User: The target is the glycosyl transferase family 3 N-terminal domain-containing protein from Cyanophyceae: MQAQAALPQLSVEQIVERIFTSRKISRADQQWLMSAMLSKDSLSPEDQTLISRLFHSLQKGTIRAVD

The starting antibody Fv, numbered sequentially along each chain, is: VH: EVQLVQSGAEVKKPGESLKISCKGSGYISAMLFVAWVRQMPGKGLEWMGMILPFFNVARYSPSFQGQVTISADKSITTAYLQWSSLKASDTAMYYCARIRIGGGIYVDYWGQGTLVTVSS VL: DIVMTQTPLSSPVTLGQPASISCRSSQSLVTSNGTNLLSWLQQRPGQPPRLLIYKASNRFSGVPDRFSGSGAGTDFTLKISRVEAEDVGVYYCMQTYTNSYTFGGGTKVEIK

Folding the sequences together gives this model.
Amino acid sequence: MQAQAALPQLSVEQIVERIFTSRKISRADQQWLMSAMLSKDSLSPEDQTLISRLFHSLQKGTIRAVD
Amino acid sequence: EVQLVQSGAEVKKPGESLKISCKGSGYISAMLFVAWVRQMPGKGLEWMGMILPFFNVARYSPSFQGQVTISADKSITTAYLQWSSLKASDTAMYYCARIRIGGGIYVDYWGQGTLVTVSS
Amino acid sequence: DIVMTQTPLSSPVTLGQPASISCRSSQSLVTSNGTNLLSWLQQRPGQPPRLLIYKASNRFSGVPDRFSGSGAGTDFTLKISRVEAEDVGVYYCMQTYTNSYTFGGGTKVEIK
């Protein structure tokens, strides 16, 4: 989903919060988050913490990858 | 301690497929982004692409898009570089490297390299 | 793609003397936060590259203080204050400003 590779969402916090609430991460979410992490302007410490928690939850299987 | 350990040297014929690996040892989060870099004999370094193993999402240099496949296993500890049909011009040293993010973007640790020789 | 131009191509240096390597990028590497996304790598003969300097001037862990980086924007310099035998090898600059990372062509440092 190339449309989500462009950063159409407002913040990392909003995307990650929705993912935790729904317990689902879409391919569009994955592309968006990858683009945000690769931004030449560094992620804030708060956003880095949110992403670390997301990865921990993915490893434990509490969040499921969906299309 | 962060180490990137690559699979051993390969001698192949043109047209054969190949998949080489890069395994991180130590802390798994150190494998957040993994890069692949080519060095042709006697030449400089060329960026091929990168992968985020957590999502198994790869991005490629325009020069390598469609030429190779970059992937990772489900355990997120190993990244792969793969050719469906090798050419003699693929003869090179291939390095994997870790991309650090969050405080600026840079590549900090490198694997030992995998020499790929493709000859008839 | 950002073109990275290194000079000189080869730098023969008398042991104990300084060496200076220049890297010029085809566009600015400075982020909105003032960070220059330029790294210097060393590749000793027969070895993989290793990181020396990141963000233009930050020395990576374990790198001797005889290595220093400077510059900003499009012009960057790596200096070795006193070249030792172990410093022989090829040095590369690398930009990580775009997601299509590129390297300079390399500068070979050798003892004459």

Advisor: All structures and outcomes here are computed, not measured in experiments.

User: Heavy-chain Arg59 hydrogen-bonds to target Gln31 and Ser35 and touches Met34; light-chain Thr31 touches target Lys40. Should heavy-chain Arg59Phe/light-chain Thr31Asp go into the affinity-maturation round?

Advisor: No; it seems to undermine predicted binding severely. No reliable pose emerges, so neither mutation can be singled out.

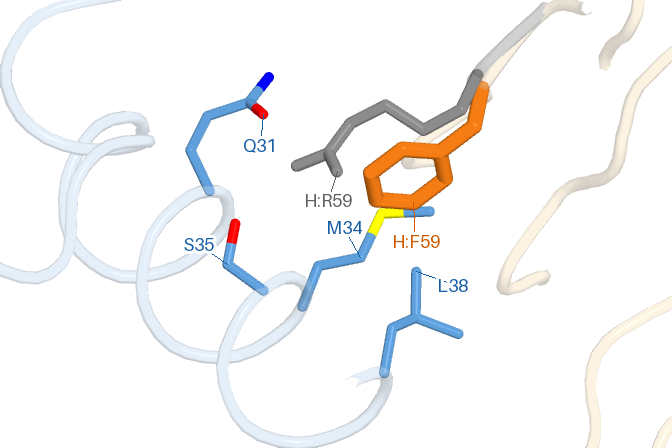
Heavy-chain Arg59Phe overlaid on the parent's pose, with the old side chain gray, the new orange, and target Gln31, Met34, Ser35 and Leu38 blue. Here and below, any dashes link polar atoms that lie close in one sampled model; some don't hold up in repeat predictions, and the text doesn't count them.

User: Heavy-chain Gly103 grazes target Ser42. Is binding lost with Gly103Ser?

Advisor: No, predicted binding is preserved. Serine makes the same marginal contact, and the parent keeps glycine.

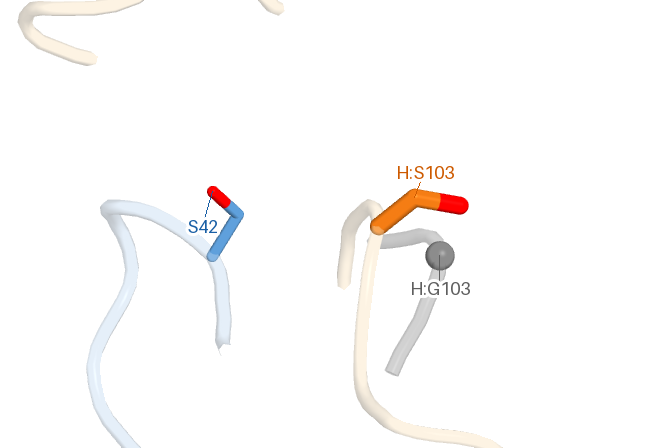
Heavy-chain Gly103Ser with target Ser42.

User: Rate heavy-chain Arg59Tyr alone, replacing the partner of target Gln31 and Ser35: helps, hurts, or neutral?

Advisor: It hurts predicted binding badly. Tyrosine loses the hydrogen bonds and only brushes target Met34. A rigid ring probably cannot mimic arginine's flexible reach and polar tip.

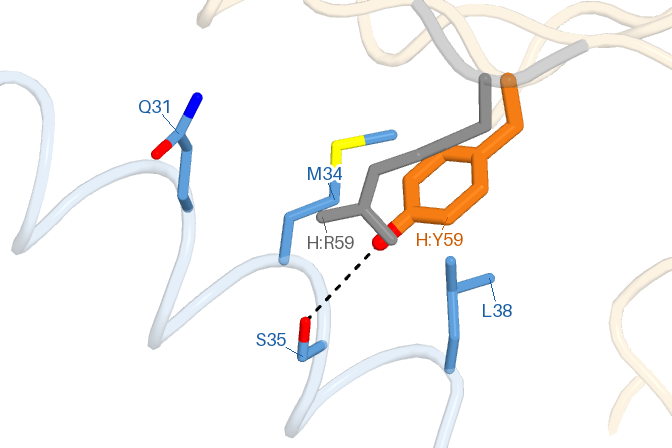
Heavy-chain Arg59Tyr with target Gln31, Met34, Ser35 and Leu38.

User: Heavy-chain Leu32 has no stable target contact, while light-chain Tyr97 rests against target Lys40. Is the Leu32Ile/Tyr97Glu variant a weaker or stronger partner?

Advisor: Weaker, the predictions suggest. Isoleucine stays unengaged, glutamate's backbone bonds to target Lys40, and heavy-chain Gly104 loses its bond to target Ser42. An opposite charge may not make up for aromatic packing against lysine.

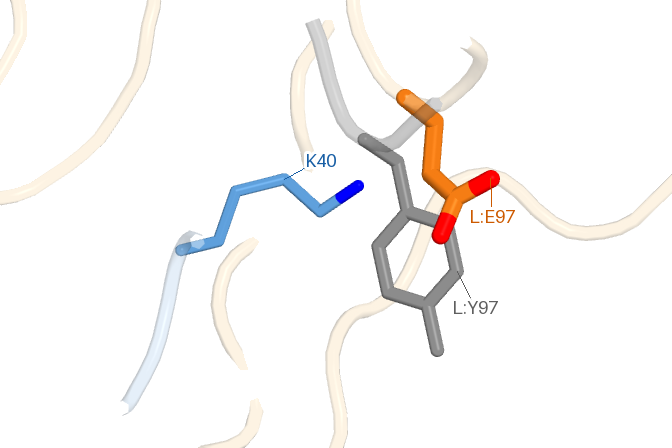
Light-chain Tyr97Glu with target Lys40.

User: True or false: heavy-chain Arg59Ser/Gly103Ser, changing the residues that meet target Gln31, Ser35 and Ser42, would boost affinity.

Advisor: False; predicted affinity goes down. The serines only skim target Met34 and Ser42, although heavy-chain Gly102 gains a backbone bond to the latter. Since Gly103Ser alone is neutral, losing arginine is the likely cause.

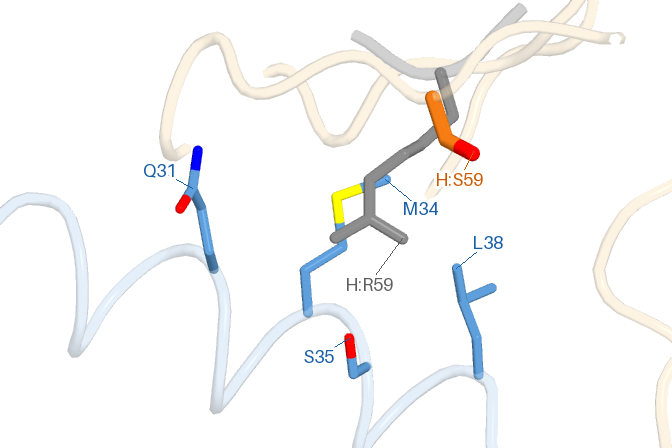
Heavy-chain Arg59Ser with target Gln31, Met34, Ser35 and Leu38.

User: Light-chain Ser32 hydrogen-bonds to target Asp41 through both backbone and side chain. Should Ser32Tyr go into affinity maturation?

Advisor: No; it is predicted to undermine binding. Only the backbone bond survives, though heavy-chain Phe54 gains contact with target Leu58. Tyrosine probably holds its hydroxyl too far out for the aspartate.

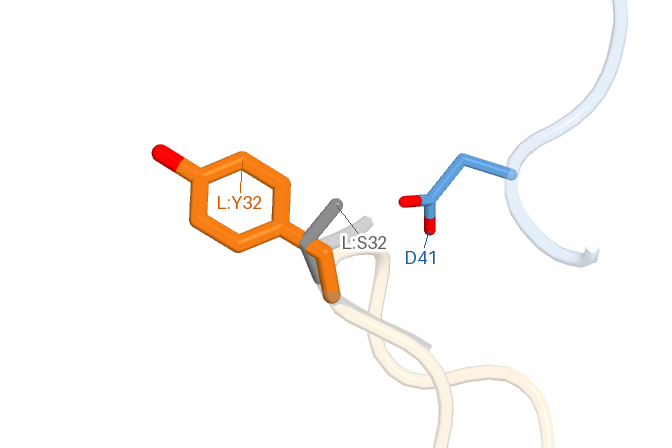
Light-chain Ser32Tyr with target Asp41.

User: Heavy-chain Leu52 contacts target Met34, Met37 and Phe55. Is binding lost with heavy-chain Leu52Phe/Arg59Asn, which also replaces the hydrogen-bonding arginine?

Advisor: Yes, predicted binding declines steeply. Phenylalanine loses target Met34, and asparagine merely grazes target Met34 and Leu38. It is probably too short to make arginine's bonds, though both mutations may contribute.

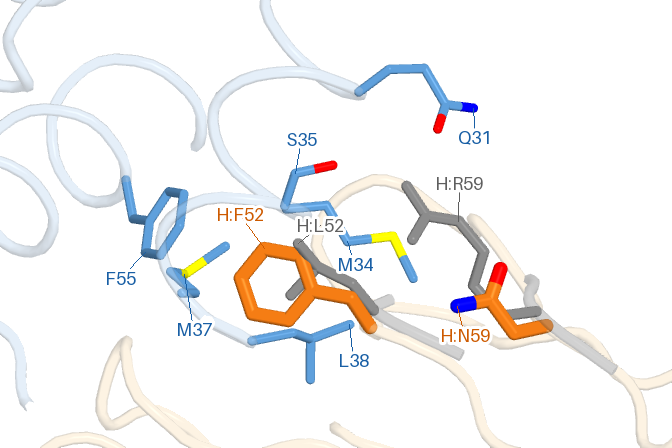
Heavy-chain Leu52Phe/Arg59Asn with target Gln31, Met34, Ser35, Met37, Leu38 and Phe55.

User: Heavy-chain Ala30 and Ile99 make no lasting target contact. Rate Ala30Leu/Ile99Val: helps, hurts, or neutral?

Advisor: It helps predicted binding, and this variant becomes the parent. Heavy-chain Leu30 and Met31 now reach target Phe55, and heavy-chain Phe54 meets target Leu58. Wider hydrophobic coverage plausibly explains the gain, though the valine, which stays out of contact, could help indirectly.

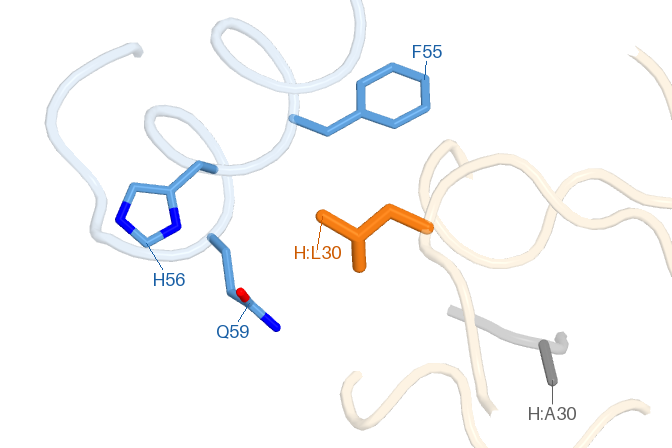
Heavy-chain Ala30Leu, the earlier binder overlaid on the variant's pose, with target Phe55, His56 and Gln59.

User: Heavy-chain Arg59 now also bonds to target Gln31's backbone, and light-chain Tyr97 still touches target Lys40. Is Arg59Ser/Tyr97Trp a weaker or stronger partner?

Advisor: Much weaker, as modelled. Tryptophan keeps the lysine contact, but serine loses the hydrogen bonds, and heavy-chain Leu52 leaves target Met34. Arginine's removal probably accounts for part of the drop.

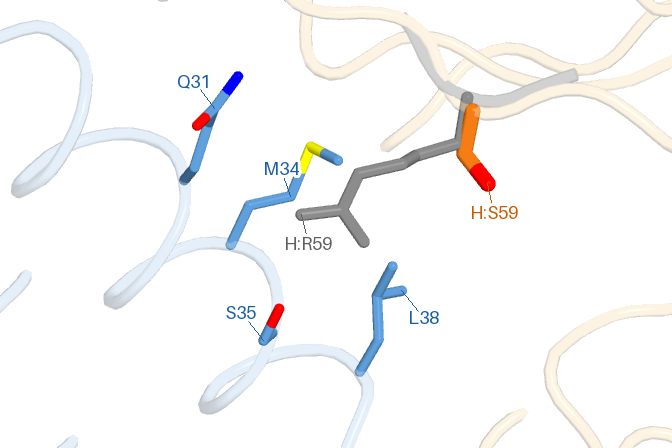
Heavy-chain Arg59Ser with target Gln31, Met34, Ser35 and Leu38.

User: Heavy-chain Leu52 lies against target Met34 and Met37, and light-chain Thr31 against target Lys40. True or false: Leu52Tyr/Thr31Leu would boost affinity.

Advisor: False; computed affinity falls sharply. Both replacements keep those contacts, but heavy-chain Met31 loses target Met37 and Phe55, and heavy-chain Arg59 loses its bond to target Gln31's backbone. The bulkier tyrosine may displace its neighbours.

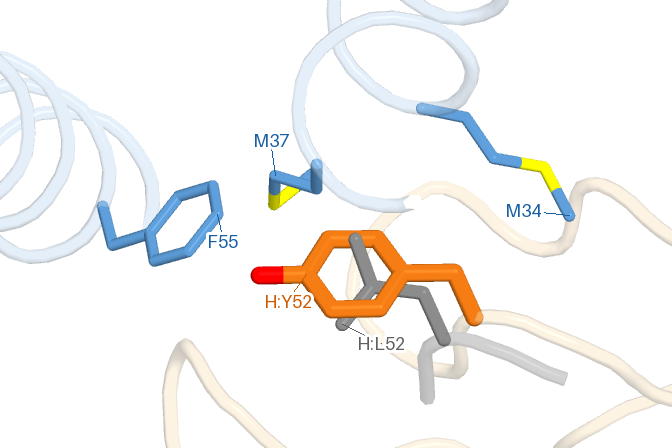
Heavy-chain Leu52Tyr with target Met34, Met37 and Phe55.

User: Light-chain Thr31 touches target Lys40, and light-chain Asn33 hardly reaches target Asp41. Should Thr31Asn/Asn33Lys go into affinity maturation?

Advisor: Yes; it seems to boost predicted binding, and both mutations join the parent. Asparagine contacts both target residues and bonds to Lys40's backbone, while lysine bonds to Asp41's backbone. Heavy-chain Leu30 gains target Gln59, and heavy-chain Met31 loses target Gln48. The target loop's exposed backbone probably suits these hydrogen-bond donors, though neither is tested alone.

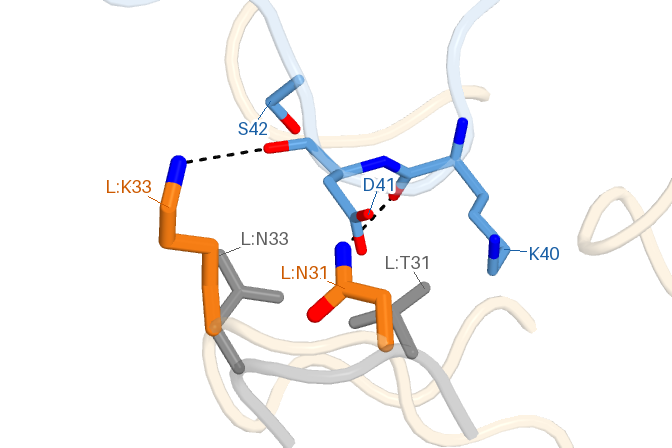
Light-chain Thr31Asn/Asn33Lys with target Lys40, Asp41 and Ser42.

User: Heavy-chain Phe55 nestles among target Ile25, Gln30, Leu33 and Phe55; light-chain Lys33 bonds to target Asp41's backbone. Is binding lost with Phe55Gln/Lys33Arg?

Advisor: Yes, modelled binding declines greatly. Glutamine loses target Ile25 and Leu33, while arginine adds a bond to target Ser42's backbone and heavy-chain Met31 regains target Gln48. The lost hydrophobic packing likely outweighs these additions.

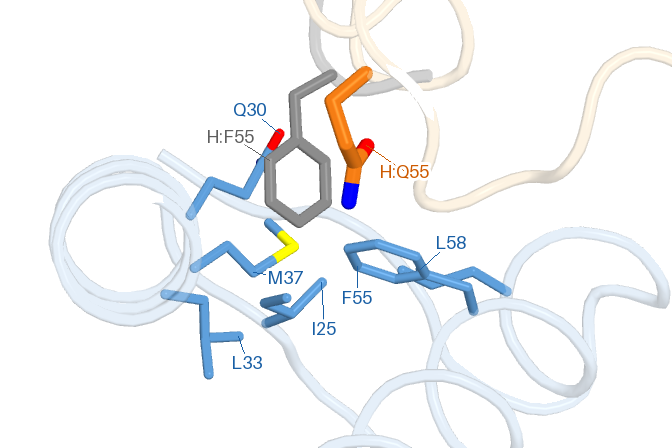
Heavy-chain Phe55Gln with target Ile25, Gln30, Leu33 and Phe55.

User: Heavy-chain Met31 spans target Met37, Ile51, Ser52 and Phe55; light-chain Tyr97 touches target Lys40. Rate Met31Val/Tyr97Arg: helps, hurts, or neutral?

Advisor: It hurts predicted binding severely. Valine retains only target Phe55, and arginine puts a positive charge beside target Lys40. Among other shifts, heavy-chain Leu30 loses target Phe55 and Gln59. Shorter reach and charge repulsion may both matter.

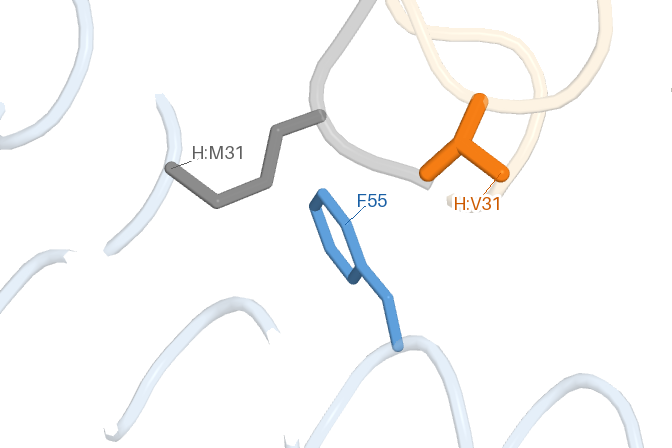
Heavy-chain Met31Val, the earlier binder overlaid on the variant's pose, with target Phe55.

User: Heavy-chain Phe54 contacts target Phe55, Leu58 and Gln59. Is the Phe54Ile variant a weaker or stronger partner?

Advisor: Stronger, the predictions suggest, so it becomes the parent. Isoleucine gives up target Gln59, but heavy-chain Met31 gains target Gln48 and heavy-chain Phe55 gains target Leu58. A smaller hydrophobic side chain may let its neighbours settle closer.

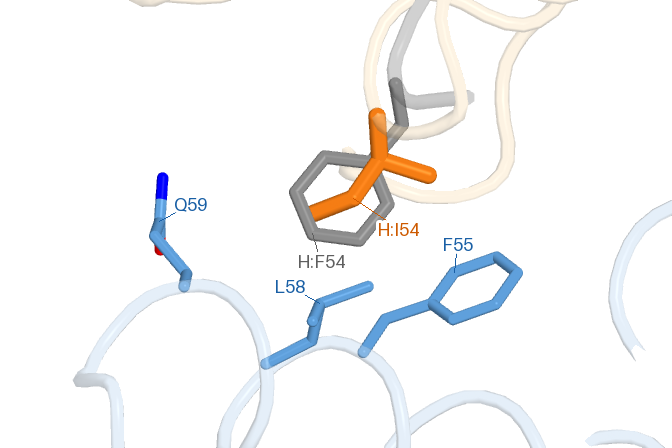
Heavy-chain Phe54Ile with target Phe55, Leu58 and Gln59.

User: Heavy-chain Met50 touches target Leu38, and heavy-chain Phe55 covers the patch around target Ile25 and Leu33. True or false: Met50Phe/Phe55Asn would boost affinity.

Advisor: False; predicted affinity drops steeply. Without a dependable pose, contacts cannot explain it, though a small polar residue plausibly suits that greasy patch poorly.

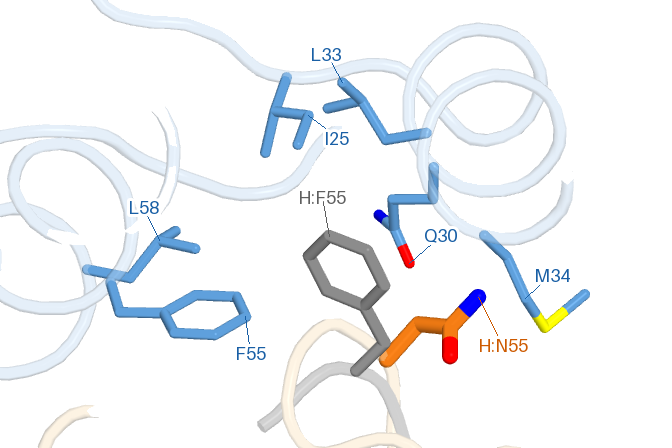
Heavy-chain Phe55Asn with target Ile25, Gln30, Leu33, Phe55 and Leu58.

User: Heavy-chain Ile105 touches target Leu38, while light-chain Asn36 has no persistent contact. Should Ile105Val/Asn36Ser go into affinity maturation?

Advisor: Optional; predicted binding seems unaffected, and the parent stays. Valine still reaches target Leu38 and serine remains unengaged, so isoleucine's extra carbon appears dispensable.

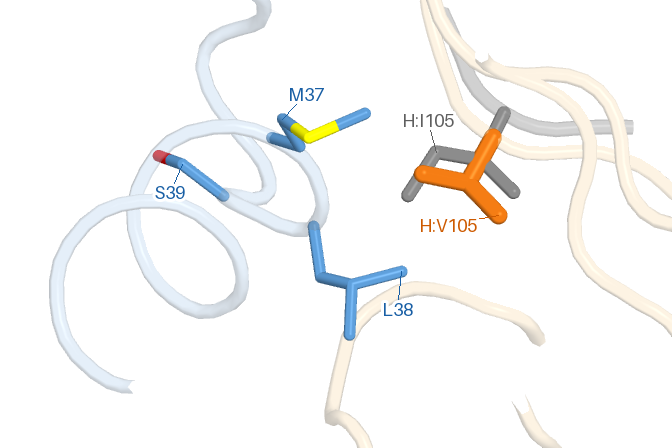
Heavy-chain Ile105Val with target Met37, Leu38 and Ser39.

User: Heavy-chain Phe55 sits in the patch containing target Leu33, and heavy-chain Gly102 skims target Ser42, Leu43 and Gln48. Is binding lost with Phe55Tyr/Gly102Ala?

Advisor: Yes, computed binding declines sharply. Tyrosine loses target Leu33, and alanine brushes only target Gln48. Heavy-chain Leu30 and Met31 lose target Gln59 and Ser52, respectively. Burying a hydroxyl or restricting the glycine-rich loop could each be costly.

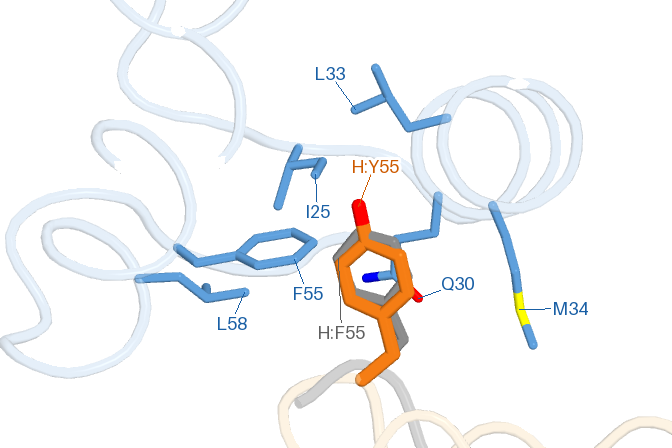
Heavy-chain Phe55Tyr with target Ile25, Gln30, Leu33, Phe55 and Leu58.

User: Heavy-chain Leu30 contacts target Phe55, His56 and Gln59, and heavy-chain Ile105 contacts target Leu38. Rate Leu30Met/Ile105Val: helps, hurts, or neutral?

Advisor: Neutral, as predicted, so neither is carried forward. Both keep their contacts, though heavy-chain Met31 loses target Ser52. Similar hydrophobic side chains seem interchangeable here.

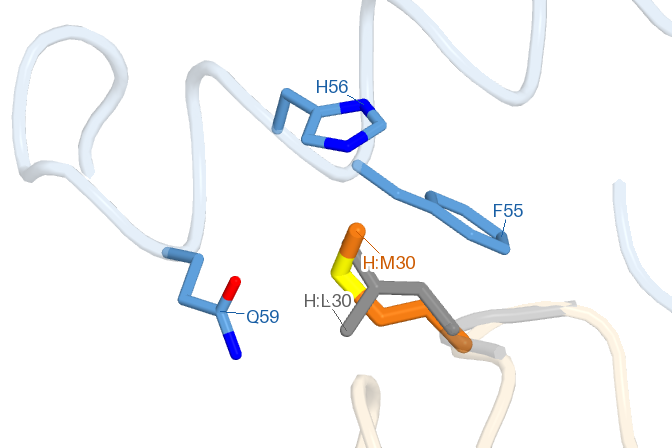
Heavy-chain Leu30Met with target Phe55, His56 and Gln59.

User: Which design is best overall, and what does this target want?

Advisor: The best combines heavy-chain Ala30Leu/Phe54Ile/Ile99Val with light-chain Thr31Asn/Asn33Lys. Its interface is confidently modelled, and it is predicted to bind far better than the start.

Its sequence is: VH: EVQLVQSGAEVKKPGESLKISCKGSGYISLMLFVAWVRQMPGKGLEWMGMILPIFNVARYSPSFQGQVTISADKSITTAYLQWSSLKASDTAMYYCARVRIGGGIYVDYWGQGTLVTVSS VL: DIVMTQTPLSSPVTLGQPASISCRSSQSLVNSKGTNLLSWLQQRPGQPPRLLIYKASNRFSGVPDRFSGSGAGTDFTLKISRVEAEDVGVYYCMQTYTNSYTFGGGTKVEIK

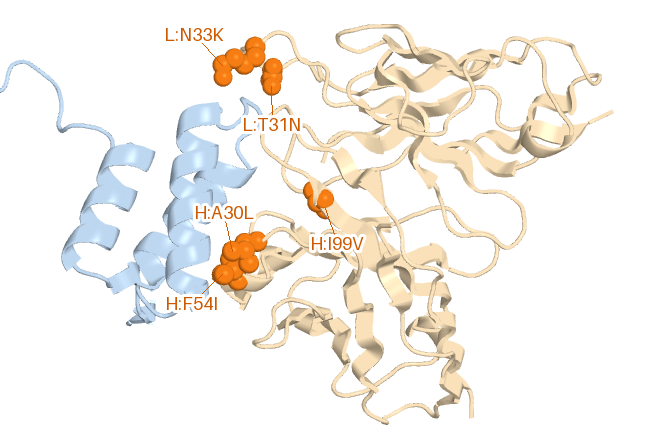
The final complex, with the target pale blue, the binder pale orange and the mutated side chains as orange spheres.

The predictions favor hydrophobic coverage of the target's helical face around Met34, Met37, Leu38, Phe55 and Leu58. On the heavy chain, that means leucine or methionine at 30, long methionine at 31, leucine at 52, compact isoleucine at 54, phenylalanine at 55 and isoleucine or valine at 105, supported by Phe33 and Met50.

They also favor specific polar partners: heavy-chain Arg59 for target Gln31 and Ser35, and light-chain Asn31, Ser32 and Lys33 for the target's Lys40–Asp41 loop, with light-chain Tyr97 lying against that lysine.

The clearest things to avoid are replacing heavy-chain Arg59 and putting tyrosine at light-chain 32. Paired mutations argue, less certainly, against polar groups at heavy-chain 55, aromatic rings at heavy-chain 52, a shorter side chain at heavy-chain 31 and either charge at light-chain 97.